Side chain swaps in a nanobody against a bacterial four-helix bundle

The starting design is a 113-residue nanobody (VHH) modelled against the helices of a bacterial four-helix bundle protein. None of these binders has been made or tested, so the structures and the effects on binding are all predictions.

Target sequence: MKDFRKLNVWQKAHELALEVYGATASFPRDEIYGLTSQIRRACVSIPANIAEGCGGQGDAEFGRFLQIAMGSASELEYHLILARELGFLKEEDSASLNKQVTEVKRMITVLIQRVKRLAVGSQPSTLRSQRSAVAESR

Starting nanobody: EVQLVESGGGVVQPGGSLRLSCVASRITSRLGPMAWYRQTPGNQRDWLATIASAGATSYADSVKGRFTVSRDNAKNTVYLQMNSLRPEDTALYYCRDSANDYWGQGTLVTVSS

The two are predicted to dock like this:
Amino acid sequence: MKDFRKLNVWQKAHELALEVYGATASFPRDEIYGLTSQIRRACVSIPANIAEGCGGQGDAEFGRFLQIAMGSASELEYHLILARELGFLKEEDSASLNKQVTEVKRMITVLIQRVKRLAVGSQPSTLRSQRSAVAESR
Amino acid sequence: EVQLVESGGGVVQPGGSLRLSCVASRITSRLGPMAWYRQTPGNQRDWLATIASAGATSYADSVKGRFTVSRDNAKNTVYLQMNSLRPEDTALYYCRDSANDYWGQGTLVTVSS
């Protein structure tokens, strides 16, 4: 069982979720059960699915949960667009959150590709203990 | 380009306390989410704590209850209050501007056994 807390992608996704909760705190009250709820569910789903993938056995299951997390990240990206266009997010908040979600998506993509290479027997050195070590560079 | 400078490291006895500071300069906008890490020789940097722009915090299990992260946005500074220090806390401590992946140079903490 992998410790998800050691994964850079989880650390970044969790941080993104905290940022989204902070940024959406000022959304109109009419949105409590609308966009605010949807955006918060999407952002939490990213680190939650990464963590769930770490609780299972084997690289195939981990890869499956990373794919689910990627879908949630894409959903969040859309919600951020809508929030900006409706005027709920200031420009600097929107830019910062978009940068963060883009980076999380890049990290998930890299990790999915590493899992795929191990599954088909391509020549990686190892991925098992290195997911936290080699998951991200800039 | 954000520039991060950590300070406050030093030598303390087990059970002692230190307060680390991370001052950010060259900020073109508000300082975003920040995090603290530490590194021992031959090992990867370990995540310790995160503080969001609005102040929400999160901690690794190894430091929860002993370390407290805080920020002063007027000073563009993040702090790590370290209490009940143990010899295994000996490490080089870094702050990170996580959104932009900038790191400080690190400040050394030594807890003598």
């Amino acid at each position: 069982m992998k410790d998800f807390r050691k994964l850079n992608v989880w650390q970044k996704a969790h941080e993104l979720a905290l940022e989204v909760y902070g940024a959406t705190a000022s959304f109109p009250r009419d949105e409590i059960y609308g966009l605010t709820s949807q955006i918060r569910r999407a952002c939490v789903s990213i680190p939650a699915n990464i963590a769930e993938g770490c609780g299972g056995q084997g690289d195939a299951e981990f890869g499956r949960f990373l794919q689910i997390a990627m879908g949630s990240a894409s959903e969040l990206e859309y919600h951020l667009i809508l929030a900006r266009e409706l005027g709920f997010l200031k420009e600097e908040d929107s830019a910062s959150l978009n940068k963060q979600v883009t980076e999380v998506k890049r990290m998930i993509t890299v990790l999915i590709q590493r899992v795929k290479r191990l599954a088909v027997g391509s020549q990686p050195s190892t991925l098992r203990s290195q997911r936290s070590a080699v998951a991200e560079s800039r | 380009e954000v520039q991060l400078v950590e300070s406050g490291g030093g030598v303390v006895q087990p059970g002692g306390s230190l307060r680390l500071s991370c001052v950010a300069s060259r900020i073109t906008s508000r300082l975003g989410p920040m995090a603290w890490y530490r590194q021992t020789p031959g090992n990867q940097r370990d995540w310790l704590a995160t503080i969001a722009s609005a102040g929400a915090t999160s901690y690794a299990d190894s430091v929860k209850g002993r370390f407290t992260v805080s920020r002063d946005n007027a000073k563009n500074t993040v702090y790590l209050q370290m209490n009940s220090l143990r010899p295994e806390d000996t490490a080089l401590y870094y702050c990170r501007d996580s959104a932009n992946d900038y790191w400080g140079q690190g400040t050394l903490v030594t807890v003598s056994s």

Numbering runs sequentially along each chain, with no antibody scheme applied. The nanobody uses its framework as well as its loops. Framework Tyr37 meets the target's Gln11, and Trp47 lies against target Trp10 and Gln11. In CDR1, Pro33 rests on target Glu15 and Glu19, while Arg30 forms salt bridges with target Glu92 and Asp93. CDR2 covers the target's His14, Glu15, Leu18 and Glu19, and CDR3 reaches its Asn8, Lys12, Glu15, Lys99 and Gln100.

Each candidate is built on, and compared with, the best design so far, which I call the template. Swaps are always in the nanobody.

1. Serine in place of Pro33, in CDR1, is predicted to impair binding. Proline packs against the target's Glu15 and Glu19; serine hydrogen-bonds to Glu19 and stays against it, but leaves Glu15. In this loop, the new bond apparently does not make up for the lost packing or for proline's stiffness.

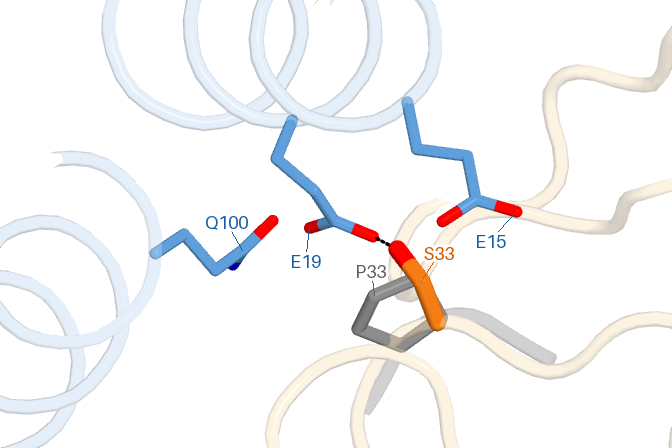
Serine in place of Pro33 near Glu15, Glu19 and Gln100, with the old side chain gray, the new one orange and target residues blue. The close-ups each come from a single predicted structure, whose polar contacts are dashed; a bond that most other predictions lack is treated as absent in the text.

2. Threonine in place of Ser58, in CDR2, underperforms badly in silico. It keeps serine's hydrogen bond to the target's His14 and adds packing there. Elsewhere, however, binder Arg30 loses target Glu92, and binder Ser98 stops packing on target Lys12. The extra methyl group may nudge the whole nanobody out of position.

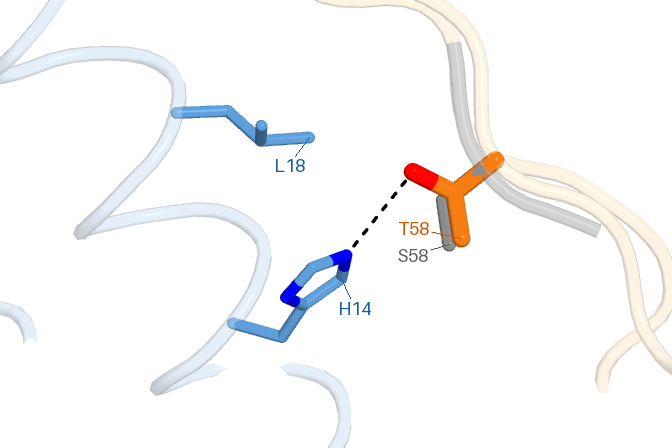
Threonine in place of Ser58, with target His14 and Leu18.

3. With isoleucine in place of Asp101, in CDR3, predicted affinity falls sharply. Aspartate forms a salt bridge with the target's Lys12, though it also sits near the like charge of target Glu103. The candidate has no reliable docked position, so its contacts cannot be read. A hydrocarbon side chain is probably a poor neighbour for these charged groups.

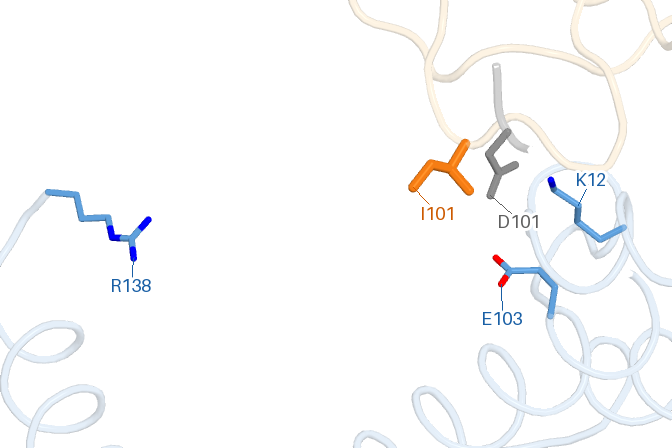
Isoleucine in place of Asp101, with target Lys12, Glu103 and Arg138.

4. Asparagine in place of Arg30 and tyrosine in place of Pro33 make the nanobody far less likely to bind, by the model. No convincing complex emerges. The first CDR1 swap removes the charge that pairs with target Glu92 and Asp93, and the second puts a large ring where proline fits against target Glu15 and Glu19. Either could be responsible.

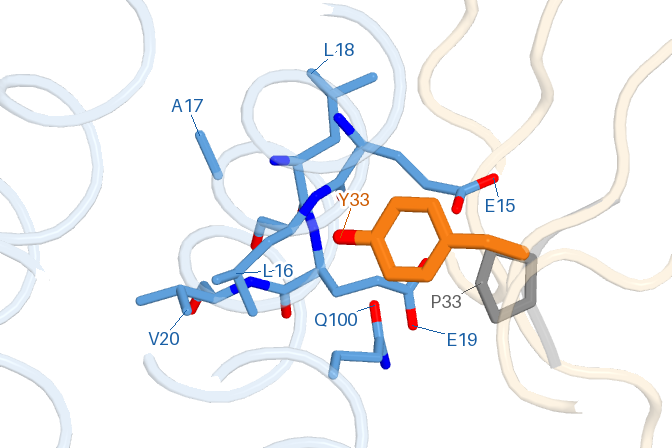
Tyrosine in place of Pro33, laid onto the earlier design's pose, with target residues Glu15 through Val20 and Gln100.

5. Phenylalanine in place of Ala56, in CDR2, is predicted to improve binding. Alanine only grazes the target's Leu18, whereas the ring lies against both Leu18 and Tyr21. Covering this hydrophobic patch on a largely polar face is the likely benefit. A salt bridge also appears between framework Asp46 and target Lys6. This candidate becomes the template.

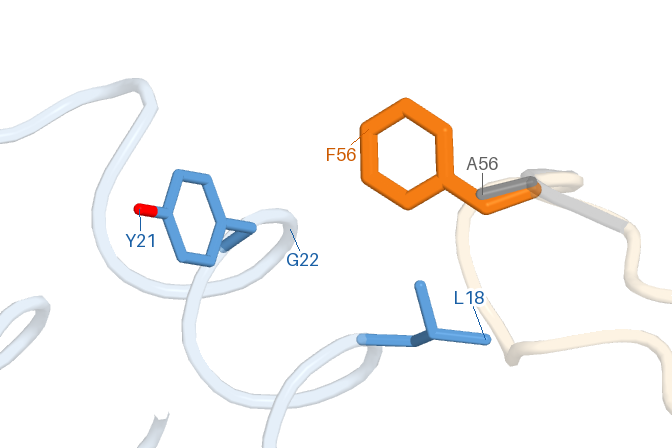
Phenylalanine in place of Ala56, with target Leu18, Tyr21 and Gly22.

6. Serine in place of Pro33, now alongside Phe56, underperforms the template in silico. Serine packs on the target's Glu19 and makes a backbone hydrogen bond to it, but proline's contact with target Glu15 is again missing. The added ring in CDR2 does not seem to alter that trade.

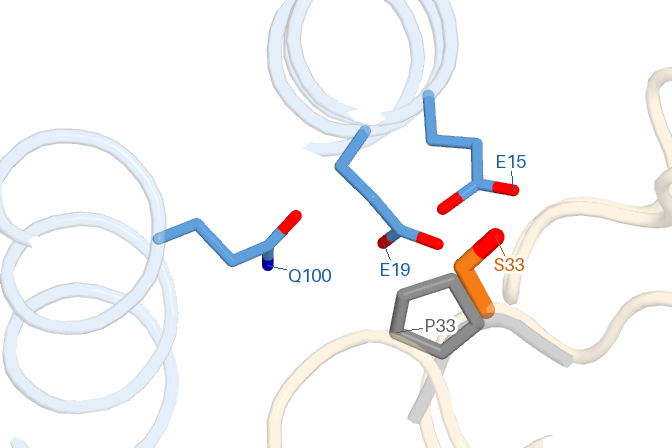
Serine in place of Pro33, with target Glu15, Glu19 and Gln100.

7. Aspartate in place of Asn100 and asparagine in place of Asp101 leave predicted affinity about level. In CDR3, position 100 turns its hydrogen bond with target Lys99 into a salt bridge. Position 101 gives up its salt bridge with target Lys12 for hydrogen bonds to Lys12 and Glu103, and binder Ala99 comes off target Gln100. The gains and losses plausibly cancel, and the template stays.

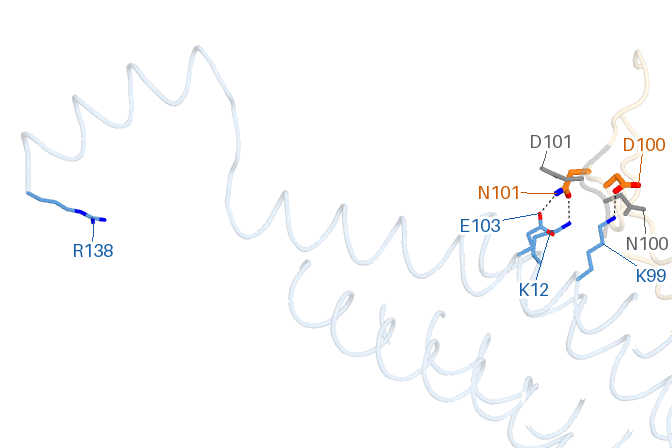
Aspartate in place of Asn100 and asparagine in place of Asp101, with target Lys12, Lys99, Glu103 and Arg138.

8. Lysine in place of Ala35 (CDR1) and glycine in place of Ser53 (CDR2) are predicted to impair binding severely. The model cannot place this nanobody with confidence. Ala35 only brushes the target's Glu15, and a long lysine may lack room there despite its complementary charge. Glycine removes the hydroxyl that bonds to target Glu19 and may loosen the loop. The two effects cannot be separated.

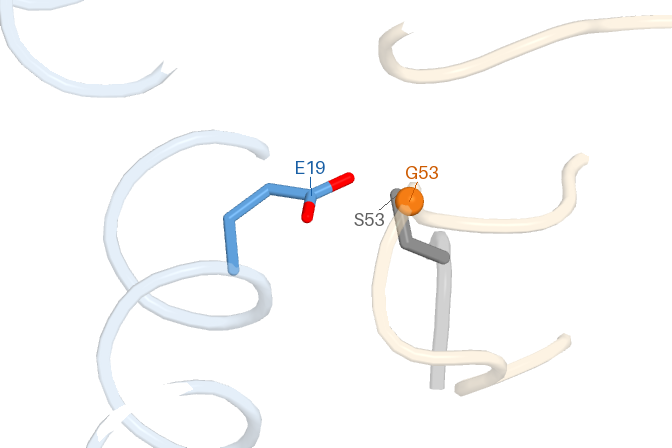
Glycine in place of Ser53, with target Glu19.

9. Histidine in place of Thr50 (CDR2), with leucine in place of Asp101, sends predicted affinity steeply down. There is again no trustworthy pose. Threonine sits against the target's Glu15, where a ring could be too bulky. Leucine, like isoleucine, offers target Lys12 no polar partner, which might be enough to explain the drop.

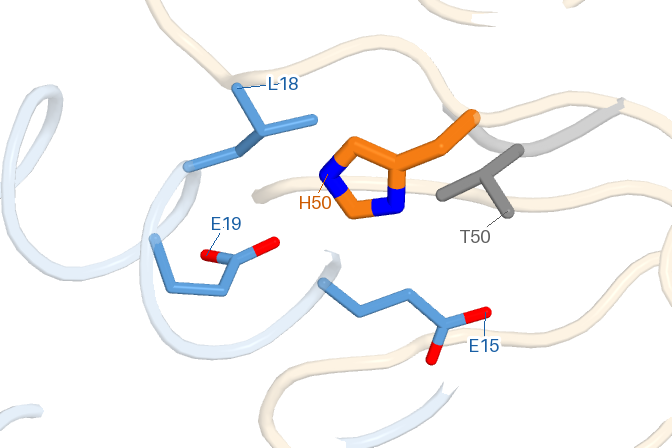
Histidine in place of Thr50, with target Glu15, Leu18 and Glu19.

10. Serine in place of Thr50 and alanine in place of Asp101 underperform by a wide margin in silico. Serine keeps the packing on target Glu15 and adds a hydrogen bond, but alanine loses the Lys12 salt bridge and makes no lasting contact with the target. Binder Tyr37 also stops packing on target Gln11, and the links from binder Asp46 and Arg96 to target Lys6 and Asn8 break. Given the isoleucine result, I suspect position 101, though both swaps may contribute.

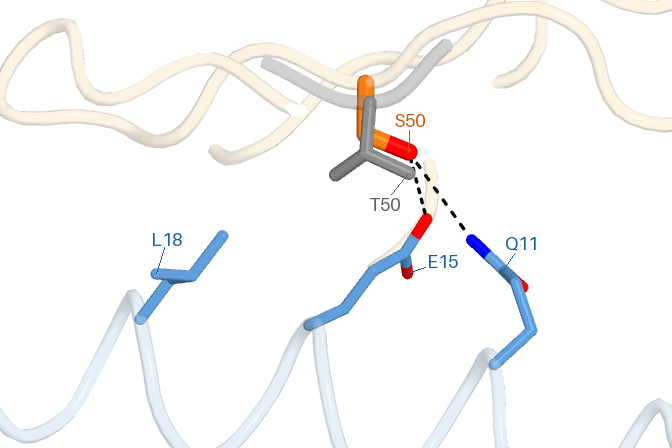
Serine in place of Thr50, with target Gln11, Glu15 and Leu18.

11. With serine in place of Ala54 (CDR2) and lysine in place of Arg96 (CDR3), the nanobody is much less likely to bind, by the model. Alanine skims the target's Gly22, and serine adds only a faint touch on its Leu18. Lysine drops arginine's hydrogen bond to target Asn8 yet keeps a positive charge near target Lys12. Binder Tyr37 loses its packing on target Gln11, and binder Asp46 its salt bridge to target Lys6. These modest changes do not fully explain so large a fall.

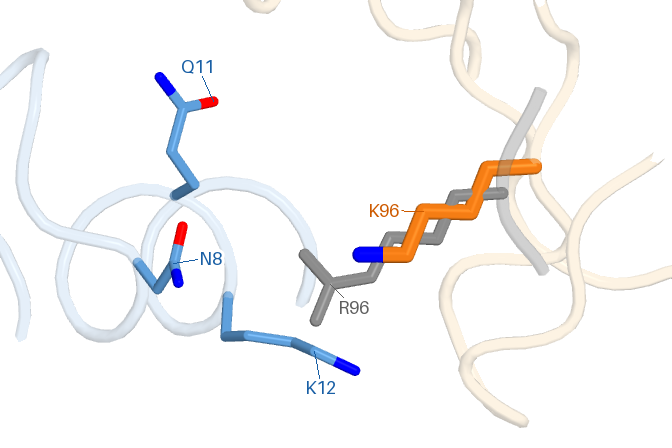
Lysine in place of Arg96, with target Asn8, Gln11 and Lys12.

12. Tyrosine in place of Gly32 and serine in place of Pro33 together outperform the template in silico. Glycine has no stable contact, but tyrosine packs on the target's Glu19, Asp93 and Ser96, and hydrogen-bonds to Asp93 and the backbone of Glu92. Serine now keeps proline's packing on target Glu15 and Glu19 while adding backbone and side-chain hydrogen bonds to Glu19. Since serine alone underperforms, tyrosine probably drives the gain, perhaps also seating its neighbour better. Tyrosine is not tried alone, and both swaps join the template.

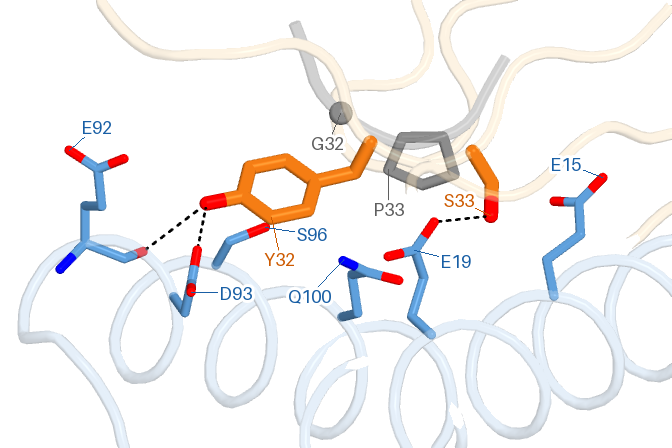
Tyrosine in place of Gly32 and serine in place of Pro33, with target Glu15, Glu19, Glu92, Asp93, Ser96 and Gln100.

13. Predicted affinity falls with histidine in place of Tyr32 and asparagine in place of Ser33. Histidine packs on the target's Glu92 and Ser96, but lacks tyrosine's hydrogen bonds and its contact with target Glu19 and Asp93. Asparagine bonds to target Glu15 and Gln100 instead of Glu19, and binder Tyr37 loses its hydrogen bond to target Gln11. The pair seems to fit this acidic area less closely.

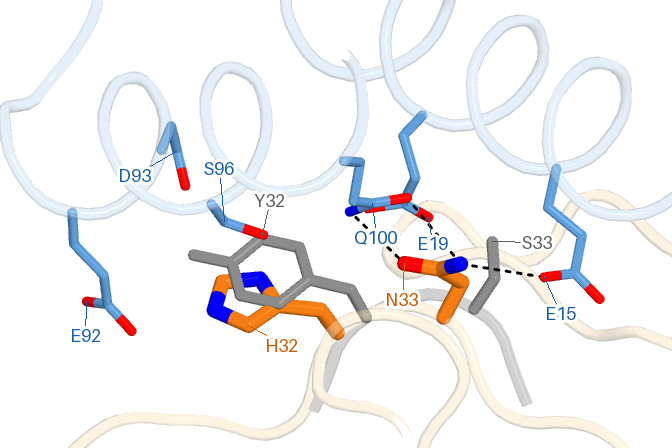
Histidine in place of Tyr32 and asparagine in place of Ser33, with target Glu15, Glu19, Glu92, Asp93, Ser96 and Gln100.

14. Alanine in place of Ser58 and valine in place of Ala99 make the nanobody more likely to bind, by the model. Ala58 gives up the hydrogen bond to target His14 and only lightly touches the target's His14 and Leu18. In CDR3, valine packs on target Gln100 as alanine does, with more surface to offer. Framework Asp61 gains a salt bridge to target Arg5. Neither swap can be credited alone, but the threonine result also suggests that small size matters more than hydrogen bonding at position 58. Both are carried forward.

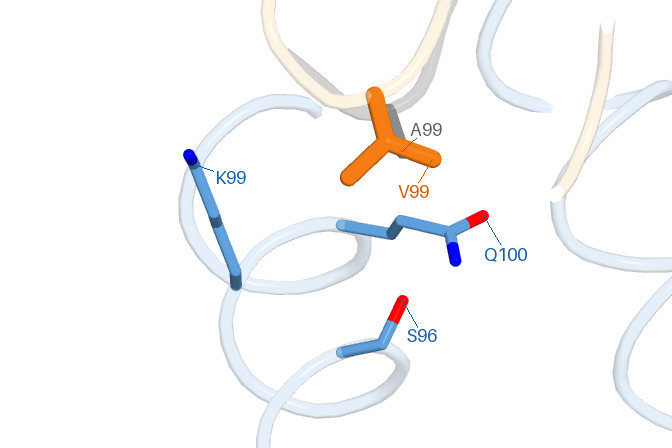
Valine in place of Ala99, with target Ser96, Lys99 and Gln100.

15. Asparagine in place of Asp101, this time alone, performs on a par with the template in silico. Hydrogen bonds to the target's Lys12 and Glu103 replace the salt bridge to one and the repulsion from the other. The position therefore appears to need polarity more than charge. The template keeps aspartate.

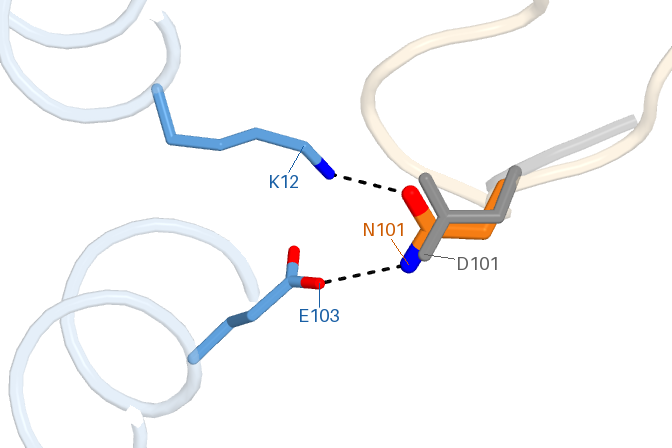
Asparagine in place of Asp101, with target Lys12 and Glu103.

16. Lysine in place of Ser53 and leucine in place of Phe56 are predicted to make little difference to binding. Leucine covers the target's Leu18 and Tyr21, as phenylalanine does. Lysine keeps the backbone hydrogen bond to target Glu19, loses the side-chain one, and forms a salt bridge with target Asp93 while binder Arg30 loses its own. Binder Tyr37 and Val99 gain packing on target Gln11 and Lys99, respectively. This looks like an even exchange, and the template is unchanged.

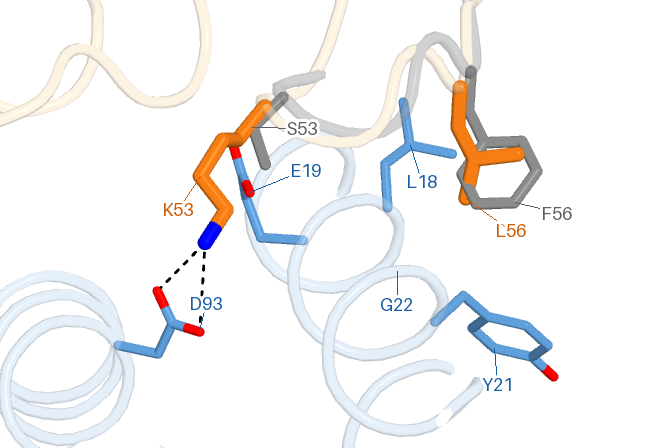
Lysine in place of Ser53 and leucine in place of Phe56, with target Leu18, Glu19, Tyr21, Gly22 and Asp93.

The best design overall is candidate 14, which differs from the start by Tyr32, Ser33, Phe56, Ala58 and Val99. Its interface is modelled with confidence, and it is predicted to bind far better than the starting nanobody.

Final nanobody: EVQLVESGGGVVQPGGSLRLSCVASRITSRLYSMAWYRQTPGNQRDWLATIASAGFTAYADSVKGRFTVSRDNAKNTVYLQMNSLRPEDTALYYCRDSVNDYWGQGTLVTVSS

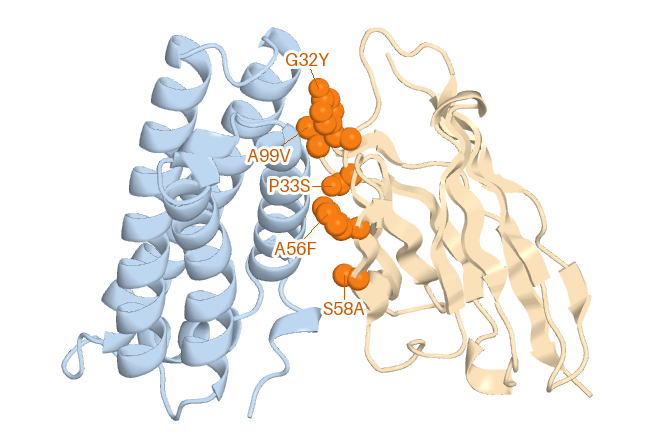
The final complex, with the target pale blue, the binder pale orange and the side chains that differ from the start as orange spheres.

So what does this target want? The predictions favor a large hydrophobic side chain at binder position 56 over the target's Leu18 and Tyr21: phenylalanine, or possibly leucine. They favor tyrosine at 32, reaching from target Glu19 to Glu92, Asp93 and Ser96, with serine at 33 only when that tyrosine is present. Position 101 needs a polar partner for target Lys12, either aspartate or asparagine. Alanine at 58 and valine at 99 are favored as a pair.

Around these, the modelled interface rests on binder Tyr37 and Trp47 at target Gln11 and Trp10, on binder Thr50, Ser53 and Ser98 at target Glu15 and Glu19, and on salt bridges from binder Arg30 and Asp61 to target Asp93 and Arg5. The predictions argue against nonpolar residues at 101, threonine at 58, and histidine at 32 with asparagine at 33. Bulky residues at 33, 35 or 50 and lysine at 96 also look risky, though each is seen only alongside another swap.